Biochemist: The target is a type II toxin-antitoxin system RelE/ParE family toxin from Parabacteroides.

Target sequence: MDGQLSRKKVIGSPIYEESLERIFVEGIERFGIFQARKYLEHILNTVEKLENDYPYYPECRHLATKSRMYRNIILDSHLIIYRITEERIEVLDIVHSASSMRKIKQARNIHIE

Starting minibinder: MSSKKAQFLRIVREYLKTNPPPGVSKEEFKEQKEAVDEILKKLKDESDVDKVVFELLAYLAEKGFVRLAIDLLKAYQKL

A model of the two together, with the target as the first chain:
Amino acid sequence: MDGQLSRKKVIGSPIYEESLERIFVEGIERFGIFQARKYLEHILNTVEKLENDYPYYPECRHLATKSRMYRNIILDSHLIIYRITEERIEVLDIVHSASSMRKIKQARNIHIE
Amino acid sequence: MSSKKAQFLRIVREYLKTNPPPGVSKEEFKEQKEAVDEILKKLKDESDVDKVVFELLAYLAEKGFVRLAIDLLKAYQKL
């Protein structure tokens, strides 16, 4: 079943890019550049692999839809929120795993050109 | 066959060769180029590309060029 799905291009929202910058800076301040780089690489690799891995992550419970288009990836301290469209995978935001339900729901309003 | 350092430096040069990306002023872009040139001169004899990337990211983040640091790491991971 999952082997029938085609590869889809992955694109990040401006909000995701800004959040990634904050995570990197905070990581440097708290844990140093070496650990911050390793975590950043982990995020980037995970996102890059979504071209093929997008079917396998669970639906975002706070953004239930008929098509189950909103998905999340649970990392150590963060949640990556993405949506599956006909044309592409859209990475909407990356938020702290303790983020409120309201913060997570706001991701649906993110527009990507 | 060119080394990973040579491949990475080629990407860096191409990234900085063009007009400023959207949201980056001509003045900031000039500062970014100067910062990259400065740190790469210090690292000219360093053959370990991972160390070159590490020092470059650290320097750019210190200068506040965080988006550039992330974009160069993205490019490095695709080598």
């Amino acid at each position: 079943m999952d082997g029938q799905l085609s590869r889809k291009k992955v694109i990040g929202s401006p909000i995701y890019e800004e959040s990634l910058e904050r995570i990197f800076v905070e990581g440097i301040e708290r844990f140093g550049i070496f650990q911050a780089r390793k975590y950043l690489e982990h995020i980037l690799n995970t996102v890059e692999k979504l071209e093929n891995d997008y079917p396998y992550y669970p639906e975002c419970r706070h953004l239930a839809t008929k098509s189950r288009m909103y998905r999340n990836i649970i990392l150590d301290s963060h949640l990556i929120i993405y949506r599956i469209t006909e044309e592409r995978i859209e990475v909407l935001d990356i938020v702290h795993s303790a983020s409120s339900m309201r913060k997570i729901k706001q991701a649906r309003n993110i527009h990507i050109e | 066959m060119s080394s990973k350092k040579a491949q990475f430096l080629r990407i860096v040069r191409e990234y900085l060769k063009t007009n400023p990306p959207p949201g980056v002023s001509k003045e900031e872009f000039k500062e970014q180029k100067e910062a990259v040139d400065e740190i790469l001169k210090k690292l000219k004899d360093e053959s370990d590309v991972d160390k070159v990337v590490f020092e470059l990211l650290a320097y750019l983040a210190e200068k506040g060029f965080v988006r550039l640091a992330i974009d160069l790491l993205k490019a490095y991971q695709k080598l």

Structural biologist: Every structure and every effect on binding here is a computational prediction, not a measurement.

Biochemist: Binder A61 only grazes target I28. So if I introduce A to V at position 61, does binding go down?

Structural biologist: No, it is predicted to hold steady. Valine rests against target F24 and I28, but the added contact brings no clear benefit. The starting design remains the running best.

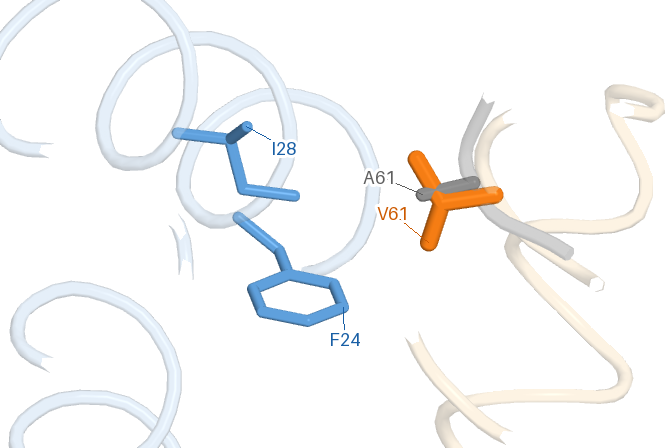
A to V at position 61 beside target F24 and I28, with the old side chain gray, the new one orange and target residues blue. In every panel, a dashed line is a polar contact in that particular model; the text follows the consensus of the predictions, so the two can differ.

Biochemist: Binder D50 has a backbone hydrogen bond with target R37, which binder L57 also leans on. Do D to R at position 50 and L to I at position 57 make the binder less effective?

Structural biologist: Yes, less effective in the prediction, so neither stays. Arginine hardly reaches R37, and isoleucine only brushes target F24. Charge repulsion or lost packing could be responsible.

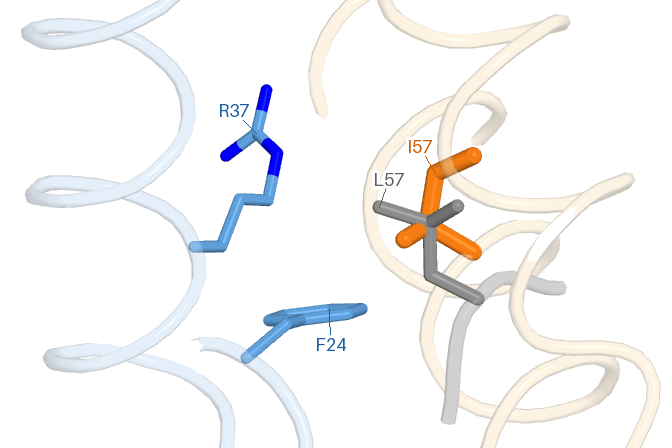
L to I at position 57, with target F24 and R37.

Biochemist: Binder L73 lies against target L40, E41 and L44. Binder Q77 contacts the last two and hydrogen-bonds to target N45. Say we engineer L to Y at position 73 and Q to E at position 77. Gain, loss, or no real change?

Structural biologist: A large predicted loss, and both are dropped. Tyrosine keeps leucine's partners, but glutamate sits near the negative target residues E41 and E48, without the N45 bond. Repulsion is plausible, though tyrosine's bulk may contribute.

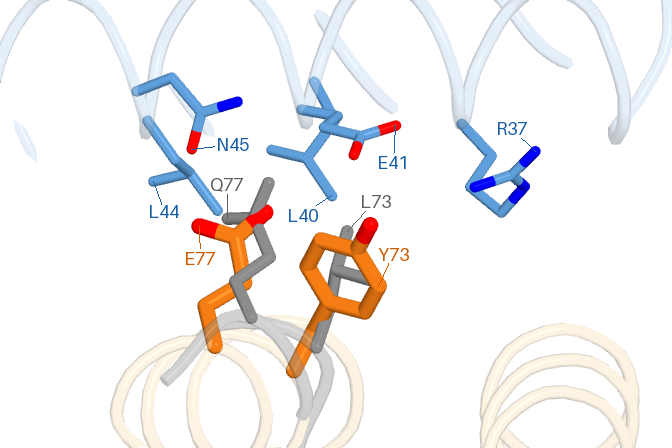
L to Y at position 73 and Q to E at position 77, with target L40, E41, L44 and N45.

Biochemist: Binder V53 just brushes target R37. I'm planning V to A at position 53. What happens to binding?

Structural biologist: Predicted binding stays put, as does the running best. Alanine has no consistent target contact, suggesting that valine contributes little.

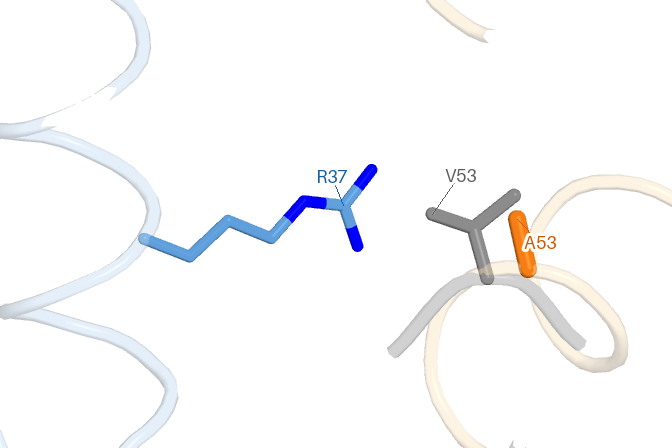
V to A at position 53, with target R37.

Biochemist: Binder D50 has that backbone bond with target R37, which binder Y76 hardly reaches. Do D to E at position 50 and Y to F at position 76 bring stronger binding than the running best?

Structural biologist: Yes, stronger binding is predicted, and this becomes the running best. Glutamate forms a salt bridge with R37, while phenylalanine remains peripheral. The longer acid probably reaches the positive charge more easily, though neither edit is tested alone.

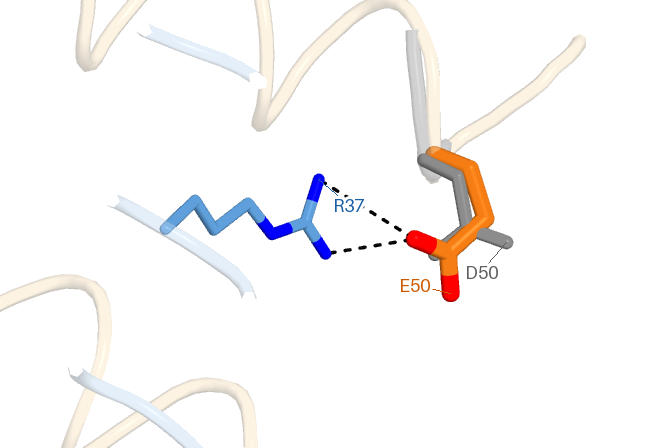
D to E at position 50, with target R37.

Biochemist: Binder V53 still skims target R37. If I introduce V to Y at position 53, does binding go down?

Structural biologist: Yes, predicted binding drops, so valine stays. Tyrosine lies against R37 and hydrogen-bonds to target E41, but binder E50 loses its salt bridge and binder Q77 trades target N45 for the E41 backbone. The new contacts may displace better ones.

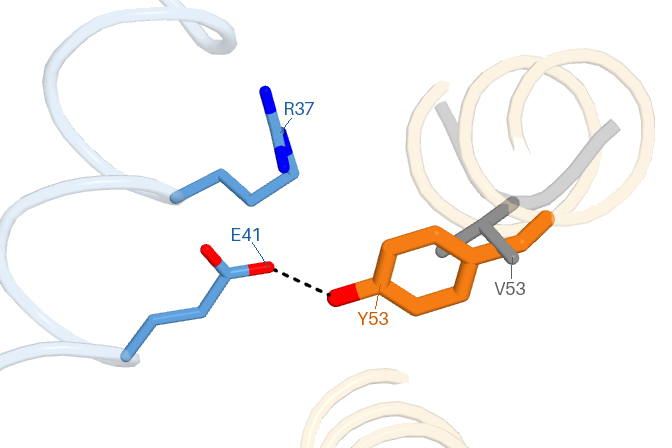
V to Y at position 53, with target R37 and E41.

Biochemist: Binder V66 contacts target E21 and V25, and binder R67 forms a salt bridge with E21. Do V to I at position 66 and R to Y at position 67 render the binder less effective?

Structural biologist: Yes, it is predicted to be far less effective, and both are discarded. The binder cannot be placed reliably, so its new contacts are unknown. Removing a positive charge beside an acidic patch may be the cause.

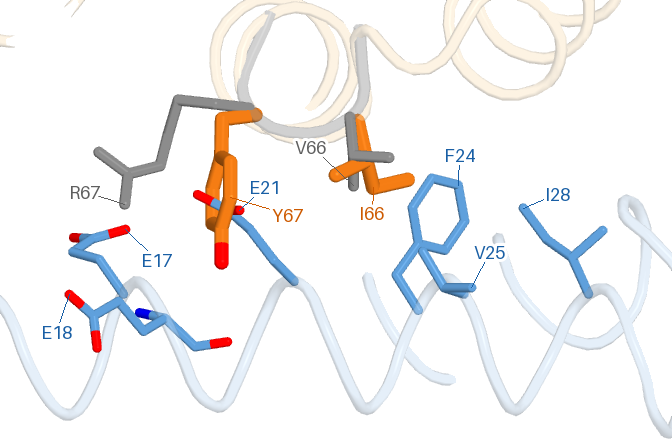
V to I at position 66 and R to Y at position 67, overlaid on the earlier pose near target E17, E21 and V25.

Biochemist: Binder R67 pairs with target E21, and binder I70 nestles among target L20, E21 and F24. Say we engineer R to N at position 67 and I to V at position 70. Gain, loss, or no real change?

Structural biologist: A large computed loss, so neither is kept. The binder's placement is again uncertain. Both designs lacking R67 fare badly, hinting that its charge matters, but the smaller valine could also leave a hydrophobic gap.

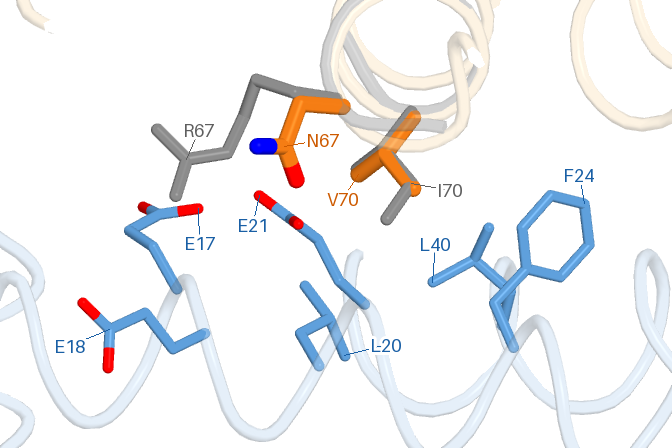
R to N at position 67 and I to V at position 70, overlaid on the earlier pose near target L20, E21 and F24.

Biochemist: Binder L73 touches target R37, L40, E41 and L44, while binder F76 grazes R37. I'm planning L to H at position 73 and F to D at position 76. What happens?

Structural biologist: Predicted binding decreases sharply, and the running best stands. Histidine hydrogen-bonds to R37 and aspartate forms a salt bridge with it, but binder E50 loses its own bridge. Histidine also gives up E41 and L44. Polar contacts seem a poor exchange for leucine's broad packing.

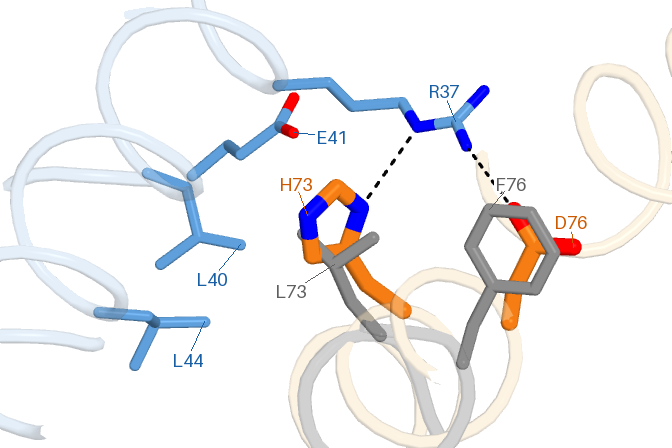
L to H at position 73 and F to D at position 76, with target R37, L40, E41 and L44.

Biochemist: Binder A69 makes only glancing contact with target F24. Does A to G at position 69 bring stronger binding?

Structural biologist: No, modelled binding matches the running best, which keeps alanine. Glycine has no lasting target contact, while binder L57 settles against F24. The methyl group appears dispensable.

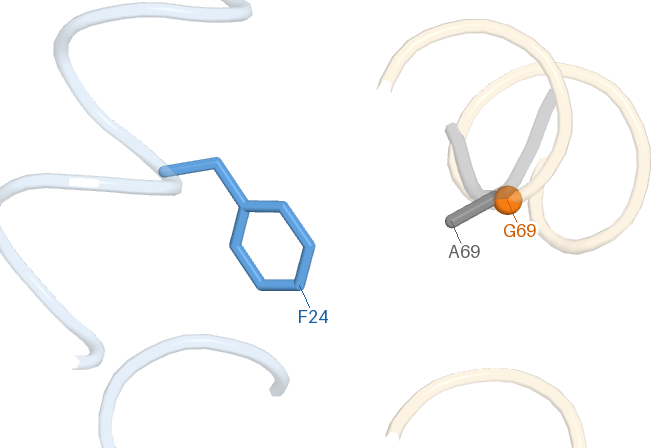
A to G at position 69, with target F24.

Biochemist: Binder A61 and K78 lightly touch target I28 and E48, respectively. If I introduce A to L at position 61 and K to N at position 78, does binding go down?

Structural biologist: Yes, it is expected to drop, so both are set aside. Asparagine stays marginal, and leucine reaches target F24, I28 and I33. However, binder F54 loses target F34, and binder K74 loses target E17 and L44. Leucine's bulk may shift the interface.

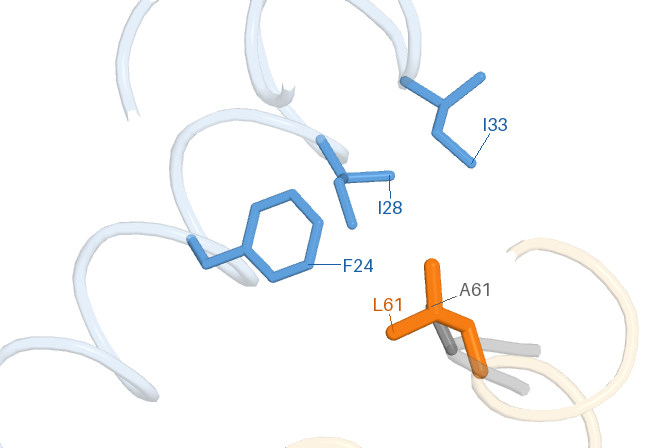
A to L at position 61, with target F24, I28 and I33.

Biochemist: Binder A61 grazes target I28, and binder Q77 contacts target E41, L44 and N45. Say we engineer A to V at position 61 and Q to M at position 77. Gain, loss, or no real change?

Structural biologist: A predicted gain, and both enter the running best. Valine meets target F24 and I28, and methionine lies along E41 and L44. The N45 bond disappears, as does binder K74's bridge to target E17. Valine alone is neutral in the starting design, so methionine's hydrophobic fit may be what helps, or the two may cooperate.

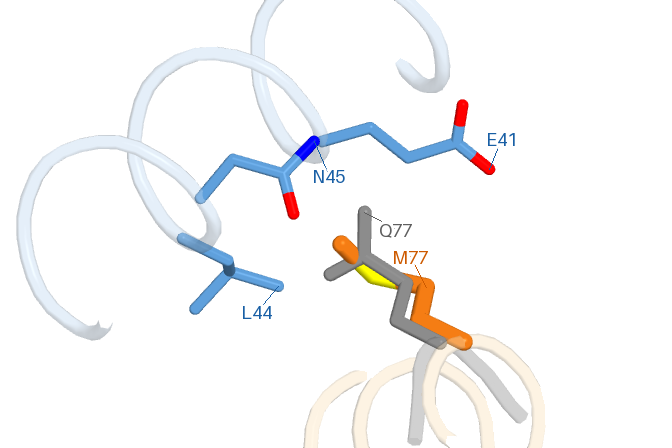
Q to M at position 77, with target E41, L44 and N45.

Biochemist: Binder F54 rests on target I33. I'm planning F to D at position 54. What happens to binding?

Structural biologist: Predicted binding increases, giving a new running best. Aspartate keeps I33 and adds a salt bridge with target R37. Binder L57 and A58 also gain packing on target F24 and I33, respectively. Besides complementing the charge, the smaller side chain may let this helix sit closer.

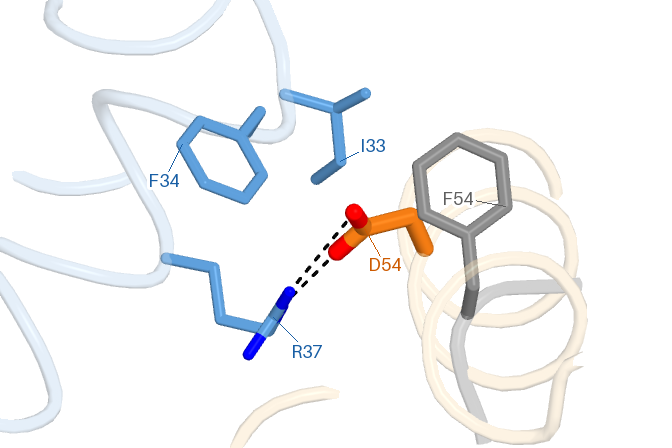
F to D at position 54, with target I33, F34 and R37.

Biochemist: Binder E50 and D54 both pair with target R37, and D54 also touches target I33. Do E to K at position 50 and D to R at position 54 make the binder less effective?

Structural biologist: Yes, far less effective by prediction, so the acids stay. Both bridges vanish, the new side chains scarcely meet the target, and binder L57 and A58 lose their packing. R37 probably repels the positive charges.

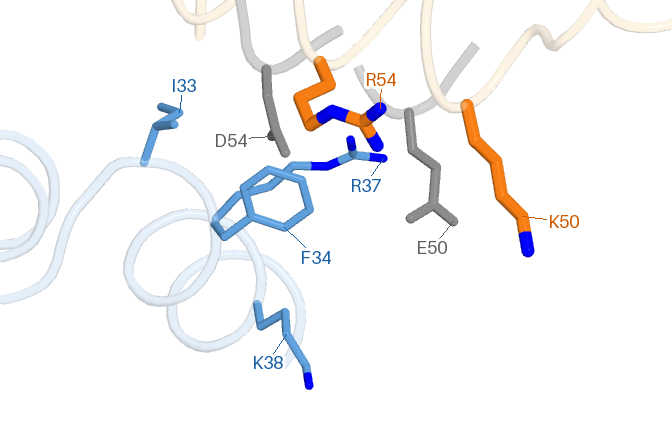
E to K at position 50 and D to R at position 54, with target I33, F34, R37 and K38.

Biochemist: Binder L57 sits against target F24. Does L to Y at position 57 bring stronger binding than the running best?

Structural biologist: No, computed binding weakens, and leucine stays. Tyrosine contacts target R37 instead, and binder L73 loses target E41. The larger ring may not fit beside F24.

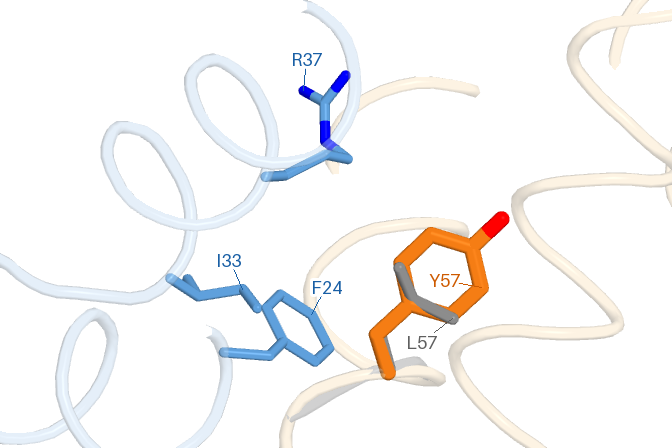
L to Y at position 57, with target F24, I33 and R37.

Biochemist: Binder D54 engages target I33 and R37, and binder V66 contacts target E21 and V25. If I introduce D to F at position 54 and V to L at position 66, does binding go down?

Structural biologist: Yes, predicted binding drops steeply, so neither carries forward. Phenylalanine keeps I33 but undoes the salt bridge and neighboring packing that come with aspartate, which likely explains part of the loss. Leucine keeps valine's partners, so the contacts don't explain any further cost.

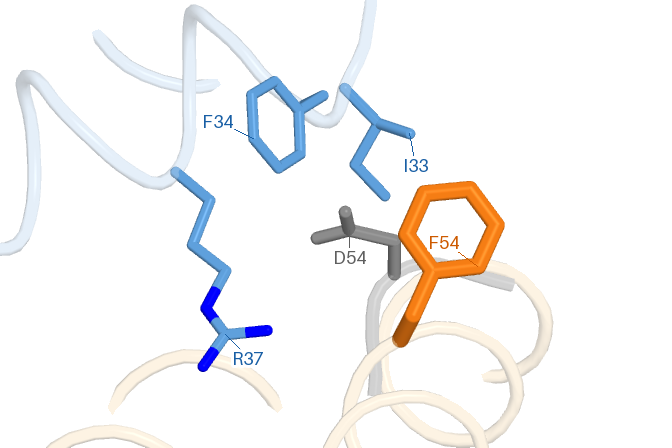
D to F at position 54, with target I33, F34 and R37.

Biochemist: Binder E50 bridges to target R37, and binder V61 contacts target F24 and I28. Say we engineer E to M at position 50 and V to A at position 61. Gain, loss, or no real change?

Structural biologist: No real change is predicted, and the running best stands. Methionine lies against R37, while alanine just brushes I28. With binder D54 pairing with R37, a second acid may be optional.

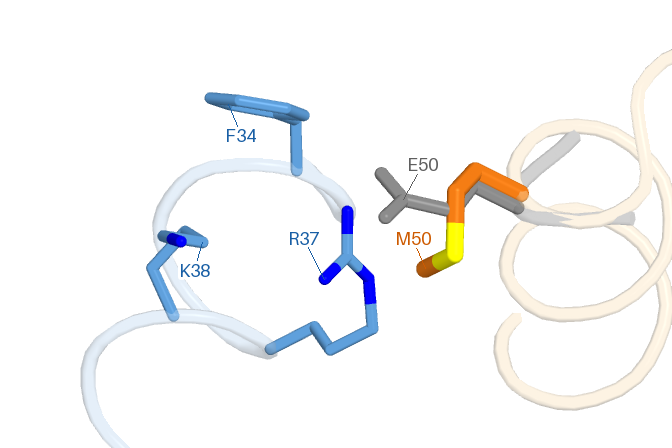
E to M at position 50, with target F34, R37 and K38.

Biochemist: Which design is best overall?

Structural biologist: The one with D to E at position 50, F to D at position 54, A to V at position 61, Y to F at position 76 and Q to M at position 77. It is predicted to bind far better than the start, with a confidently modelled interface.

Final sequence: MSSKKAQFLRIVREYLKTNPPPGVSKEEFKEQKEAVDEILKKLKDESDVEKVVDELLAYLVEKGFVRLAIDLLKAFMKL

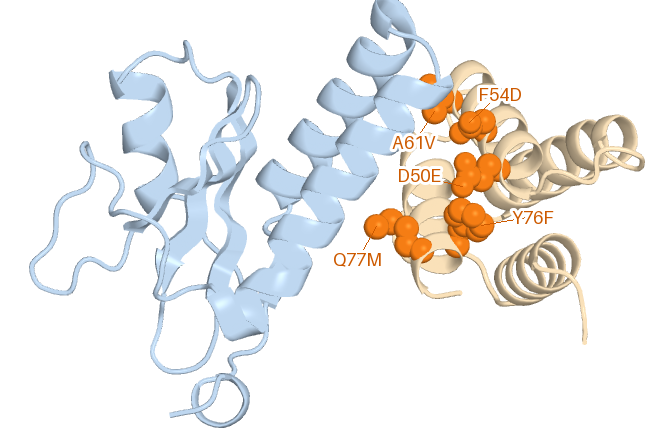
The final complex, with the target pale blue, the binder pale orange and side chains that differ from the start as orange spheres.

Biochemist: What does this target want from a binder?

Structural biologist: The predictions favor negative charge facing target R37, most clearly aspartate at binder position 54, with glutamate at 50 apparently replaceable once that is present. They also favor moderately sized hydrophobic side chains: binder L57, V61 and I70 around target F24, binder V66 against target V25, and binder L73 and M77 along target L40, E41 and L44. Binder R67 looks worth keeping. In the final model it pairs with target E17, while binder K78 pairs with target E48.

The predictions disfavor tyrosine at binder position 53 or 57. With less certainty, because the edits come in pairs, they also argue against positive charge at 50 and 54, leucine at 61, larger residues at 66, a smaller one at 70, polar rings at 73 and an acid at 77.